# Reshaping an antibody interface with a Bacteroidota alpha/beta hydrolase

The starting design was an antibody Fv, made of a heavy chain (HC) and a light chain (LC) variable domain, set against an alpha/beta hydrolase from Bacteroidota, possibly just one domain of that protein. All structures and binding outcomes described here were computed, not measured.

Target sequence: EQMIALAKMPFDFGDANISKITAPVLIISGDNDGLDKIELIKTYQLLGGAVAADLGAMPKSQLAIVPAQGHVTLMMQTATILNYLDSFLK

Starting design: VH: EVQLVESGAEVKKPGASVKVSCKASGYSLKYLALTWVRQAPGQGLEWMGWIYGNNGNTNYAQRLQGRVTMTTDTSTSTAYMELRSLRSDDTAVYYCARIFFVIFGGPYYILYPWGQGTLVTVSS VL: DIQMTQSPSSLSASVGDRVTITCRASQSTSHGANWYQQKPGKAPKLLISAIPGRPSGVPSRFSGSGSGTDFTLTISSLQPDDFATYYCQQNYGGVITFGQGTKLEIK

Modelled complex:
């Protein structure tokens, strides 16, 4: 398993500048993983997310904020992460 | 389920150009990011660049800048890679692949699926 | 650009062996590496993603690990279908980088 400790966001916006990505993006974050959740939600909005999909089309990009997870504990939630990833890759 | 089908093998002379196509099915091309990767005989994988299907924006490997052009045609759901001023060391199998973008702490580019590959032979 | 160096470049092993392939990045990116399997005449195939877990359809004998600059692909009990070339891959700064590959051959 990778034990990667992440510092607080914001993202480095080089090639990883999410607002420049025009293809679907899956975002997975723990609710207590040290990433700025307000900036994460803004990023998801820029990807076309955070809309009322029942009134229109479902956005292609996806967001999961996993409850009660820091970064290290989130990495241990293998089944949860794989479920989201497998669905997104299909 | 995206499927990527590439054009047939090509034989070219040094100095010519080649244009390899990659037809996407299963999703609209405008929702895809595609990358091109080549593999010379007996060698490893060499990244060439990527293109967004929606707006045609590209990023090319620095060593190929000026010789490579990637484009898309949404009306035919086809991406193209053109390599100009061919040399014998451009002989390779050229793959297209879809890039999935995943953010998990940081950004990951996951390459799936891949086209079947196009052999381009450059010989005198 | 990040350079990825795989070790070993080739490896002979028998069915049932435990096999470890390593990949070293020239600088830390704080994430893992993706792994691809390629058989002769075929396109590479995604085997292990840098995201924890094993994708659906990948046999349980394959696992990936590592952090910082050092990453490992492990095959716990080698099967005949596993003889192939394996590549690690990362992205940084808009650039996709592959290791040079590890060819796994039958002894």
């Amino acid at each position: 398993e990778q034990m990667i400790a992440l510092a607080k966001m914001p993202f480095d916006f080089g090639d990883a500048n999410i607002s420049k990505i025009t293809a679907p993006v899956l975002i997975i974050s723990g609710d207590n993983d040290g990433l700025d959740k307000i900036e994460l939600i803004k990023t998801y909005q820029l990807l076309g997310g955070a809309v009322a999909a029942d009134l229109g089309a479902m956005p292609k990009s996806q967001l999961a904020i996993v409850p009660a997870q820091g970064h290290v504990t989130l990495m241990m939630q293998t089944a949860t992460i794989l479920n989201y990833l497998d669905s997104f890759l299909k | 389920e995206v499927q990527l089908v590439e054009s047939g093998a090509e034989v070219k002379k040094p100095g010519a150009s080649v244009k390899v196509s990659c037809k996407a099915s299963g999703y609209s091309l405008k929702y895809l990011a595609l990358t091109w990767v080549r593999q010379a005989p007996g060698q490893g994988l060499e990244w060439m660049g990527w293109i967004y299907g929606n707006n045609g924006n590209t990023n090319y490997a620095q060593r190929l800048q000026g010789r490579v052009t990637m484009t898309t045609d949404t009306s035919t759901s086809t991406a193209y890679m053109e390599l100009r001023s061919l040399r014998s060391d451009d002989t390779a199998v050229y793959y297209c692949a879809r890039i999935f973008f995943v953010i998990f702490g940081g950004p990951y580019y996951i390459l799936y699926p891949w086209g079947q590959g196009t052999l381009v032979t450059v010989s005198s | 650009d990040i350079q990825m160096t795989q070790s070993p470049s080739s490896l002979s092993a028998s069915v049932g062996d435990r096999v470890t392939i390593t990949c070293r990045a020239s600088q830390s990116t704080s994430h893992g590496a993706n792994w691809y399997q390629q058989k002769p005449g075929k396109a590479p195939k995604l085997l292990i993603s840098a995201i924890p877990g094993r994708p659906s359809g990948v046999p349980s004998r394959f696992s990936g690990s590592g952090s910082g600059t050092d990453f490992t692909l492990t095959i716990s009990s080698l099967q005949p279908d596993d003889f192939a070339t394996y590549y690690c891959q990362q992205n940084y700064g808009g650039v996709i980088t592959f290791g040079q590959g590890t060819k796994l051959e039958i002894k």

Numbering runs sequentially along each chain rather than following an antibody scheme. Binder residues carry HC or LC, and unprefixed residues belong to the target.

HC CDR3 lay alongside the target strand running from V25 to I28. HC F101 formed backbone hydrogen bonds with L26, and HC I103 with L26 and I28, as neighboring strands do in a beta sheet. Side chains along a strand point in alternating directions, so HC F101 and HC I103 faced V25 and its neighbors, while HC F100, HC V102 and HC F104 reached toward helical residues such as L74, M75, I81, F88 and L89. LC CDR2 also leaned on these helices, and HC CDR2 met I21 and T22. Each mutant was built on, and compared with, the best design up to that point, called the working design.

## The HC CDR3 strand

HC R98Y + HC F100D greatly reduced predicted binding, and the mutant could not be placed reliably on the target. HC R98 had only grazed P24, but HC F100 had rested against F88 and L89. Aspartate would pay heavily to shed its water in such an oily spot, which makes it a likely culprit, although the loss of arginine at the base of the loop may also have mattered.

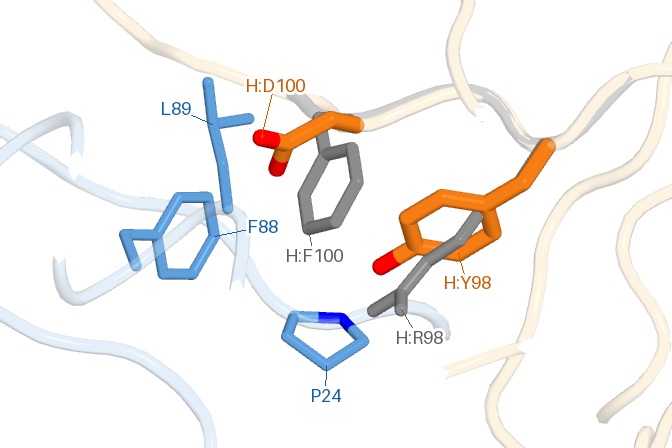
HC R98Y + HC F100D, laid onto the earlier pose near target P24, F88 and L89, with old side chains in gray, new ones in orange and target residues in blue. Here and below, any dashes link polar atoms that lie close in one sampled model; only those that persist from model to model count as bonds in the text.

With HC I103F, predicted binding was essentially unchanged. The isoleucine had contacted F11, I18, V25 and I27; the phenylalanine kept F11 and I27 and reached F13 instead of I18 and V25. The backbone bonds to L26 and I28 survived. One set of hydrophobic contacts had apparently been traded for another of similar worth, and the replacement was not kept.

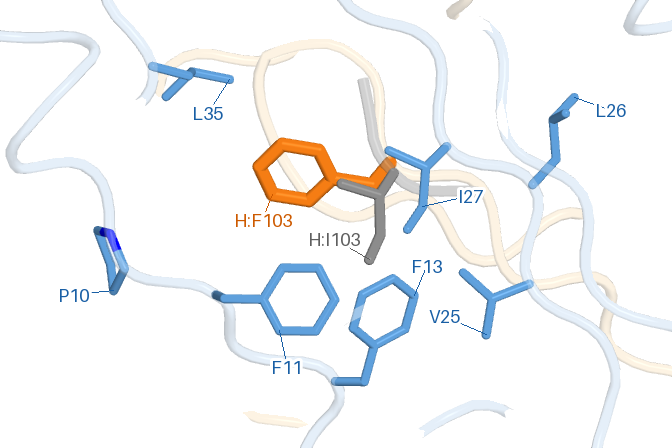
HC I103F among target F11, F13, V25, L26 and I27.

HC V102L + LC G93N also left predicted binding about where it was. The leucine held on to L26 but lost the valine's contact with F88. LC N93 only brushed D12, whereas the glycine had made a backbone hydrogen bond to D15. Elsewhere, HC Y31 picked up T22 and HC I103 picked up F13, perhaps offsetting these losses. Neither replacement was retained.

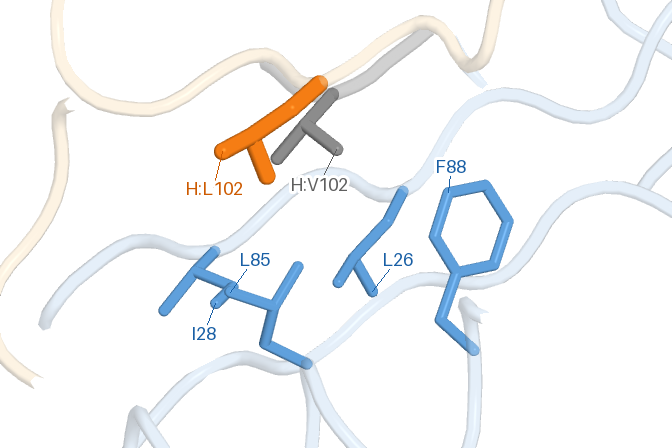
HC V102L beside target L26, I28, L85 and F88.

Predicted binding fell sharply with HC V102Y + HC I103M, which yielded no dependable model of the complex. The valine had sat against L26 and F88, and tyrosine may simply have been too large for that space. Both replacements also removed beta-branched residues, which favor an extended backbone. Each position had tolerated an unbranched beta carbon in an earlier mutant, however, so that loss is at most a partial explanation.

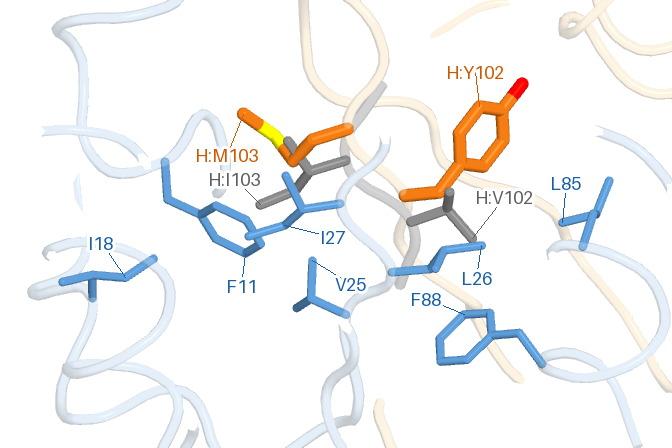
HC V102Y + HC I103M with target F11, I18, V25, L26, I27, L85 and F88.

## The surrounding loops

HC Y27H + HC Y31M made no appreciable difference to predicted binding. HC position 27 had no lasting contact with either side chain, and methionine lay against K60 just as HC Y31 had, suggesting that this contact did not require a ring. HC I103 gained F13 while LC I51 lost I81. The working design stayed as it was.

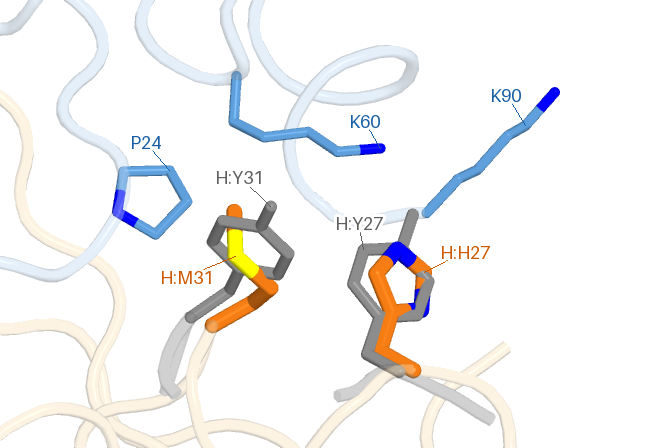
HC Y27H + HC Y31M near target P24, K60 and K90.

For HC L32I + LC A50Y, predicted binding was again about the same. The faint contact between HC L32 and A23 disappeared, while LC Y50 reached M75, which the alanine had not. The binder settled into a different position, with HC I103 touching F13. An aromatic ring is a reasonable partner for methionine, but the added contact brought no net benefit, and the pair was dropped.

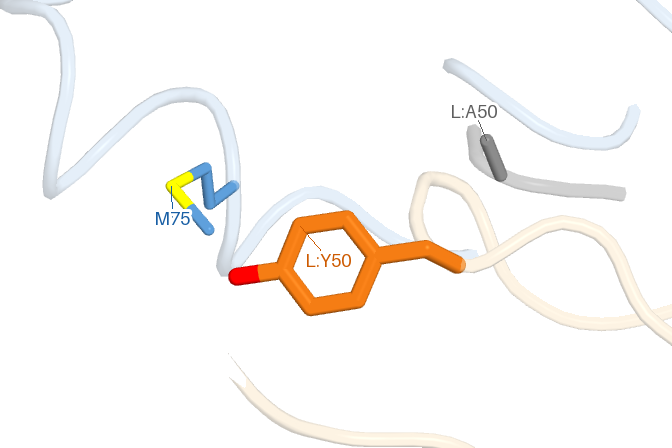
LC A50Y next to target M75.

HC I110R + LC G53H reduced predicted binding severely, leaving the binder's placement uncertain. HC I110 had been at the edge of L85, and LC G53 at the edge of T78. Light contact need not mean spare room: arginine would bring a charge toward a hydrophobic helix face, and histidine would add bulk where there had been no side chain. Either could have been responsible.

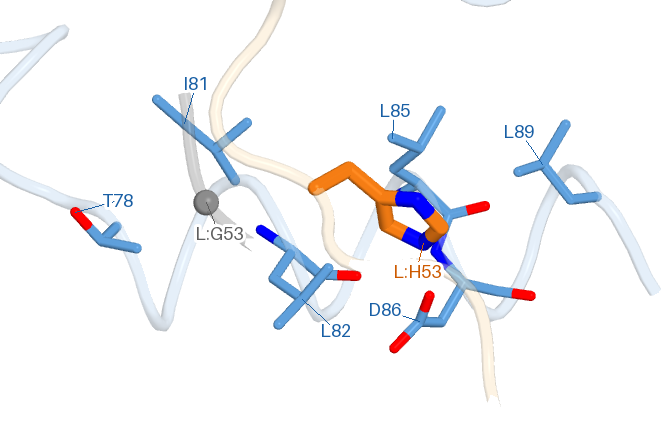
LC G53H, laid onto the earlier pose, with target T78, I81, L82, L85, D86 and L89.

LC Y92K left predicted binding effectively unchanged. The tyrosine had skimmed D15, and although lysine might be expected to pair with that aspartate, it found no stable partner. LC G93 gained a backbone hydrogen bond to D12, and HC I103 reached F13, but the replacement was not adopted.

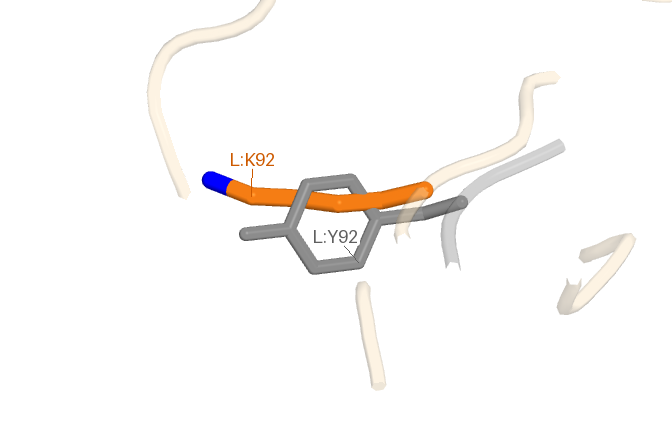
LC Y92K, with no target residue close enough to be drawn.

Nor did LC V95T noticeably move predicted binding. Neither valine nor the similarly shaped threonine engaged the target, which probably explains why the added hydroxyl was harmless. HC P107 gained D12, and HC I103 once more gained F13, a contact that had now appeared in several mutants without accompanying any improvement. The valine stayed.

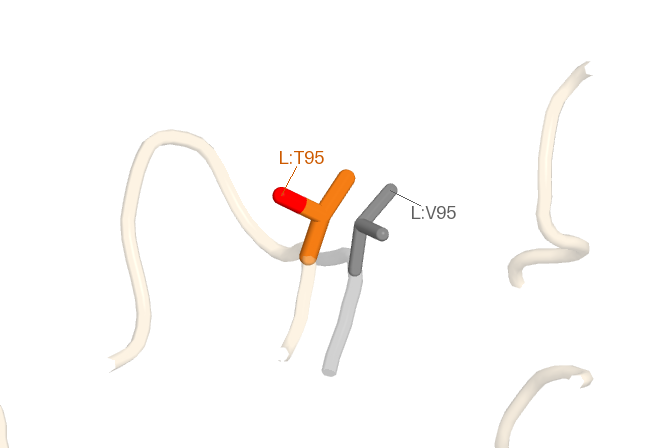
LC V95T, with no target residue near enough to appear.

HC N55Y improved predicted binding. The asparagine had made only glancing contact with T22, whereas the tyrosine lay against K20. A lysine side chain is hydrocarbon for most of its length, so a ring can cover it while leaving the charged tip in water. The binder also repositioned, with HC Y31 gaining T22, HC Y52 gaining F13 and HC I103 losing F11, so the benefit may have extended beyond the new ring. This mutant became the working design.

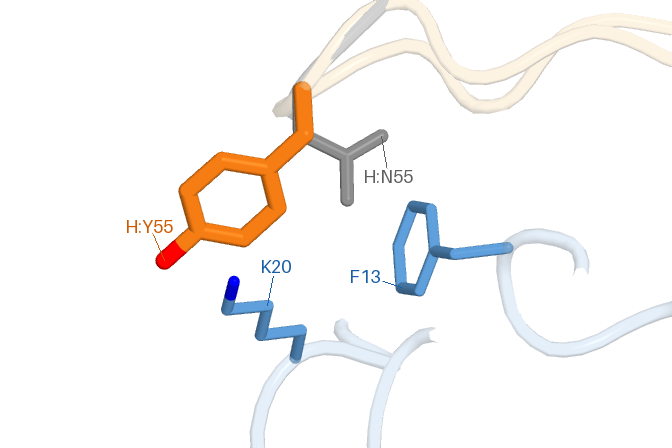
HC N55Y with target F13 and K20, the earlier binder laid onto the new pose.

## The strand and its neighbors in HC CDR2

HC V102T + LC S49T strongly reduced predicted binding, and no trustworthy arrangement of the complex emerged. Threonine has nearly the shape of valine, but here its hydroxyl would face the nonpolar L26 and F88, a plausible penalty. LC S49, a framework residue, had only just reached L85, and crowding from its added methyl group could not be excluded.

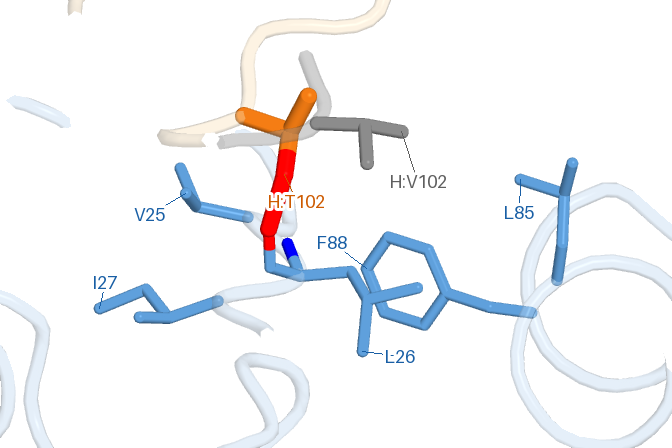
HC V102T with target V25, L26, I27, L85 and F88.

HC F101P + HC F104W brought a large reduction in predicted binding, again without a credible bound structure. In the working design, HC F101 had contacted F11, A23 and V25 and bonded to the L26 backbone. Proline lacks an amide hydrogen and constrains the chain, so it would be expected to disrupt that pairing. Tryptophan may also have overfilled the site that HC F104 occupied among I28, L74, M75 and I81.

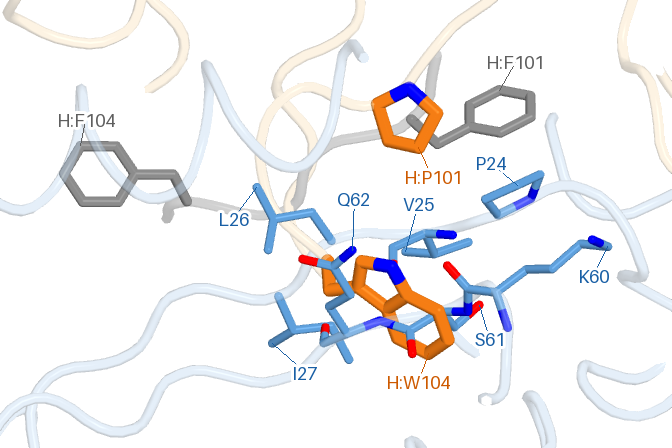
HC F101P + HC F104W, laid onto the earlier pose, with target P24 to I27 and K60 to Q62.

HC F101W + HC F104I improved predicted binding. The tryptophan preserved the backbone bond to L26 and the contacts with A23 and V25, and reached F13 and I21 in place of F11. HC I104 met the same residues as the phenylalanine before it, so that site did not need a ring. Nearby, HC I103 gained P10 and F11, and HC Y52 moved from F13 to I21. The broad indole may have filled its hydrophobic surroundings better, and isoleucine suits a strand, but their contributions were not separated. Both were carried forward.

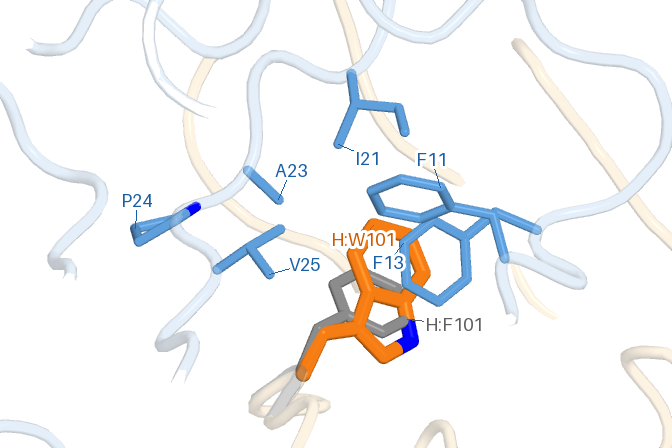
HC F101W among target F11, F13, I21, A23, P24 and V25.

Predicted binding improved with HC Y52H + HC V102I. Histidine kept the tyrosine's contact with I21, added T22, and hydrogen-bonded to the backbone of T22 and A23, whose loop suited a compact ring with polar nitrogens. Isoleucine retained L26 and F88 and, unlike the leucine tried earlier, extended to L85. HC N54 gained contact with T22 and a bond to the K20 backbone, and HC I110 gained L89, while LC I51 lost L85. Either replacement could have supplied the benefit, and both entered the working design.

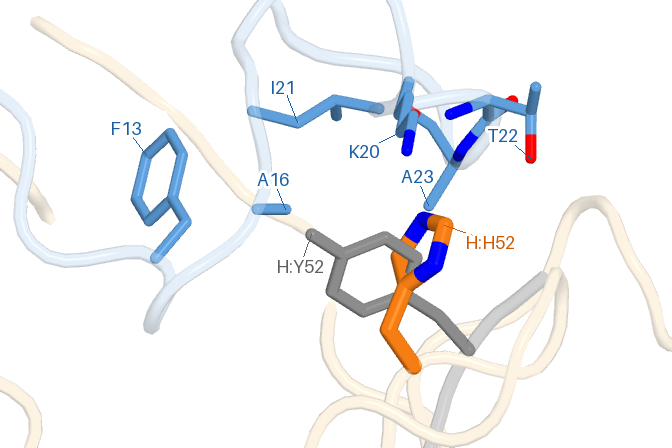
HC Y52H with target F13, A16, K20, I21, T22 and A23.

## The flanks of the interface

With HC N57R + LC P55W, predicted binding was greatly reduced. Arginine remained as loosely associated with G14 and D15 as the asparagine had been. LC P55 had lain at the margins of L82 and D86, whereas the tryptophan pressed against L89. Meanwhile HC I110 lost both L85 and L89, and HC H52 lost T22. The bulky ring may have displaced existing packing, so that its new contact cost more than it returned.

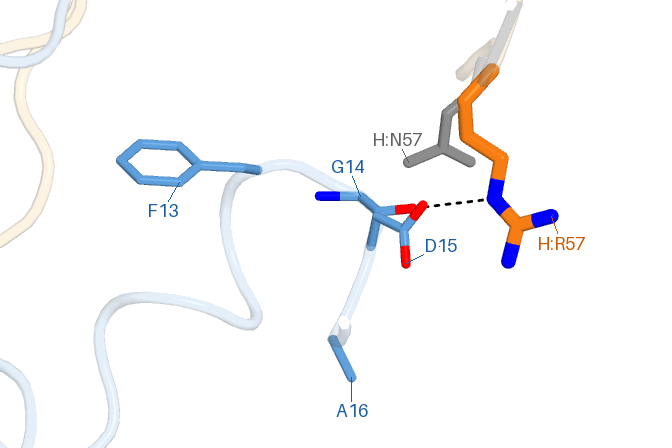
HC N57R near target F13, G14, D15 and A16.

HC L32Q + HC I110S cut predicted binding sharply, and the complex could no longer be modelled with confidence. HC L32 had scarcely reached A23, but HC I110 had covered L85 and L89, which a small polar serine could hardly do. This echoed the mutant containing HC I110R, though glutamine might also have disturbed the binder's own packing.

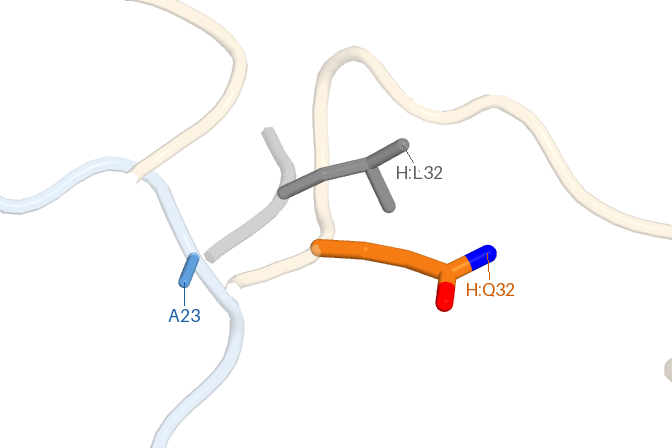
HC L32Q beside target A23.

## The assembled interface

The best design overall carried HC Y52H + HC N55Y + HC F101W + HC V102I + HC F104I, with the LC unaltered. Its predicted binding was greatly improved over the start, and its interface was modelled with confidence.

Final design: VH: EVQLVESGAEVKKPGASVKVSCKASGYSLKYLALTWVRQAPGQGLEWMGWIHGNYGNTNYAQRLQGRVTMTTDTSTSTAYMELRSLRSDDTAVYYCARIFWIIIGGPYYILYPWGQGTLVTVSS VL: DIQMTQSPSSLSASVGDRVTITCRASQSTSHGANWYQQKPGKAPKLLISAIPGRPSGVPSRFSGSGSGTDFTLTISSLQPDDFATYYCQQNYGGVITFGQGTKLEIK

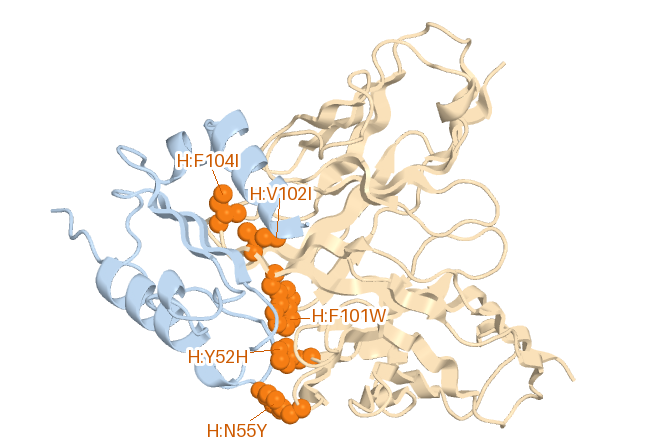
The whole final complex, with the target in pale blue, the binder in pale orange and side chains that differ from the start as orange spheres.

The predictions favored a binder that paired with the target strand at L26 and I28 through the backbone of HC positions 101 and 103, with hydrophobic side chains on both faces. On one face, they favored tryptophan at HC 101 against F13, I21, A23 and V25, and isoleucine at HC 103, where phenylalanine had also been tolerated. On the other, the preferred arrangement had phenylalanine at HC 100 and isoleucine at HC 102, 104 and 110, covering L26, I28 and the helical patch of L74, M75, I81, L85, F88 and L89.

At the rim, the predictions favored tyrosine at HC 55 over K20 and histidine at HC 52 bonding to the T22 and A23 backbone. Polar contacts to D12 from HC Y109, LC G93 and LC G94 completed the final interface, while the changes tried in LC CDR3 made little difference.

The predictions argued against charged or polar residues at HC 100, 102 and 110, proline in the paired strand, and large rings at HC 102 and 104 or LC 53 and 55. Each of these was tried only alongside another replacement, so they remain inferences about what to avoid.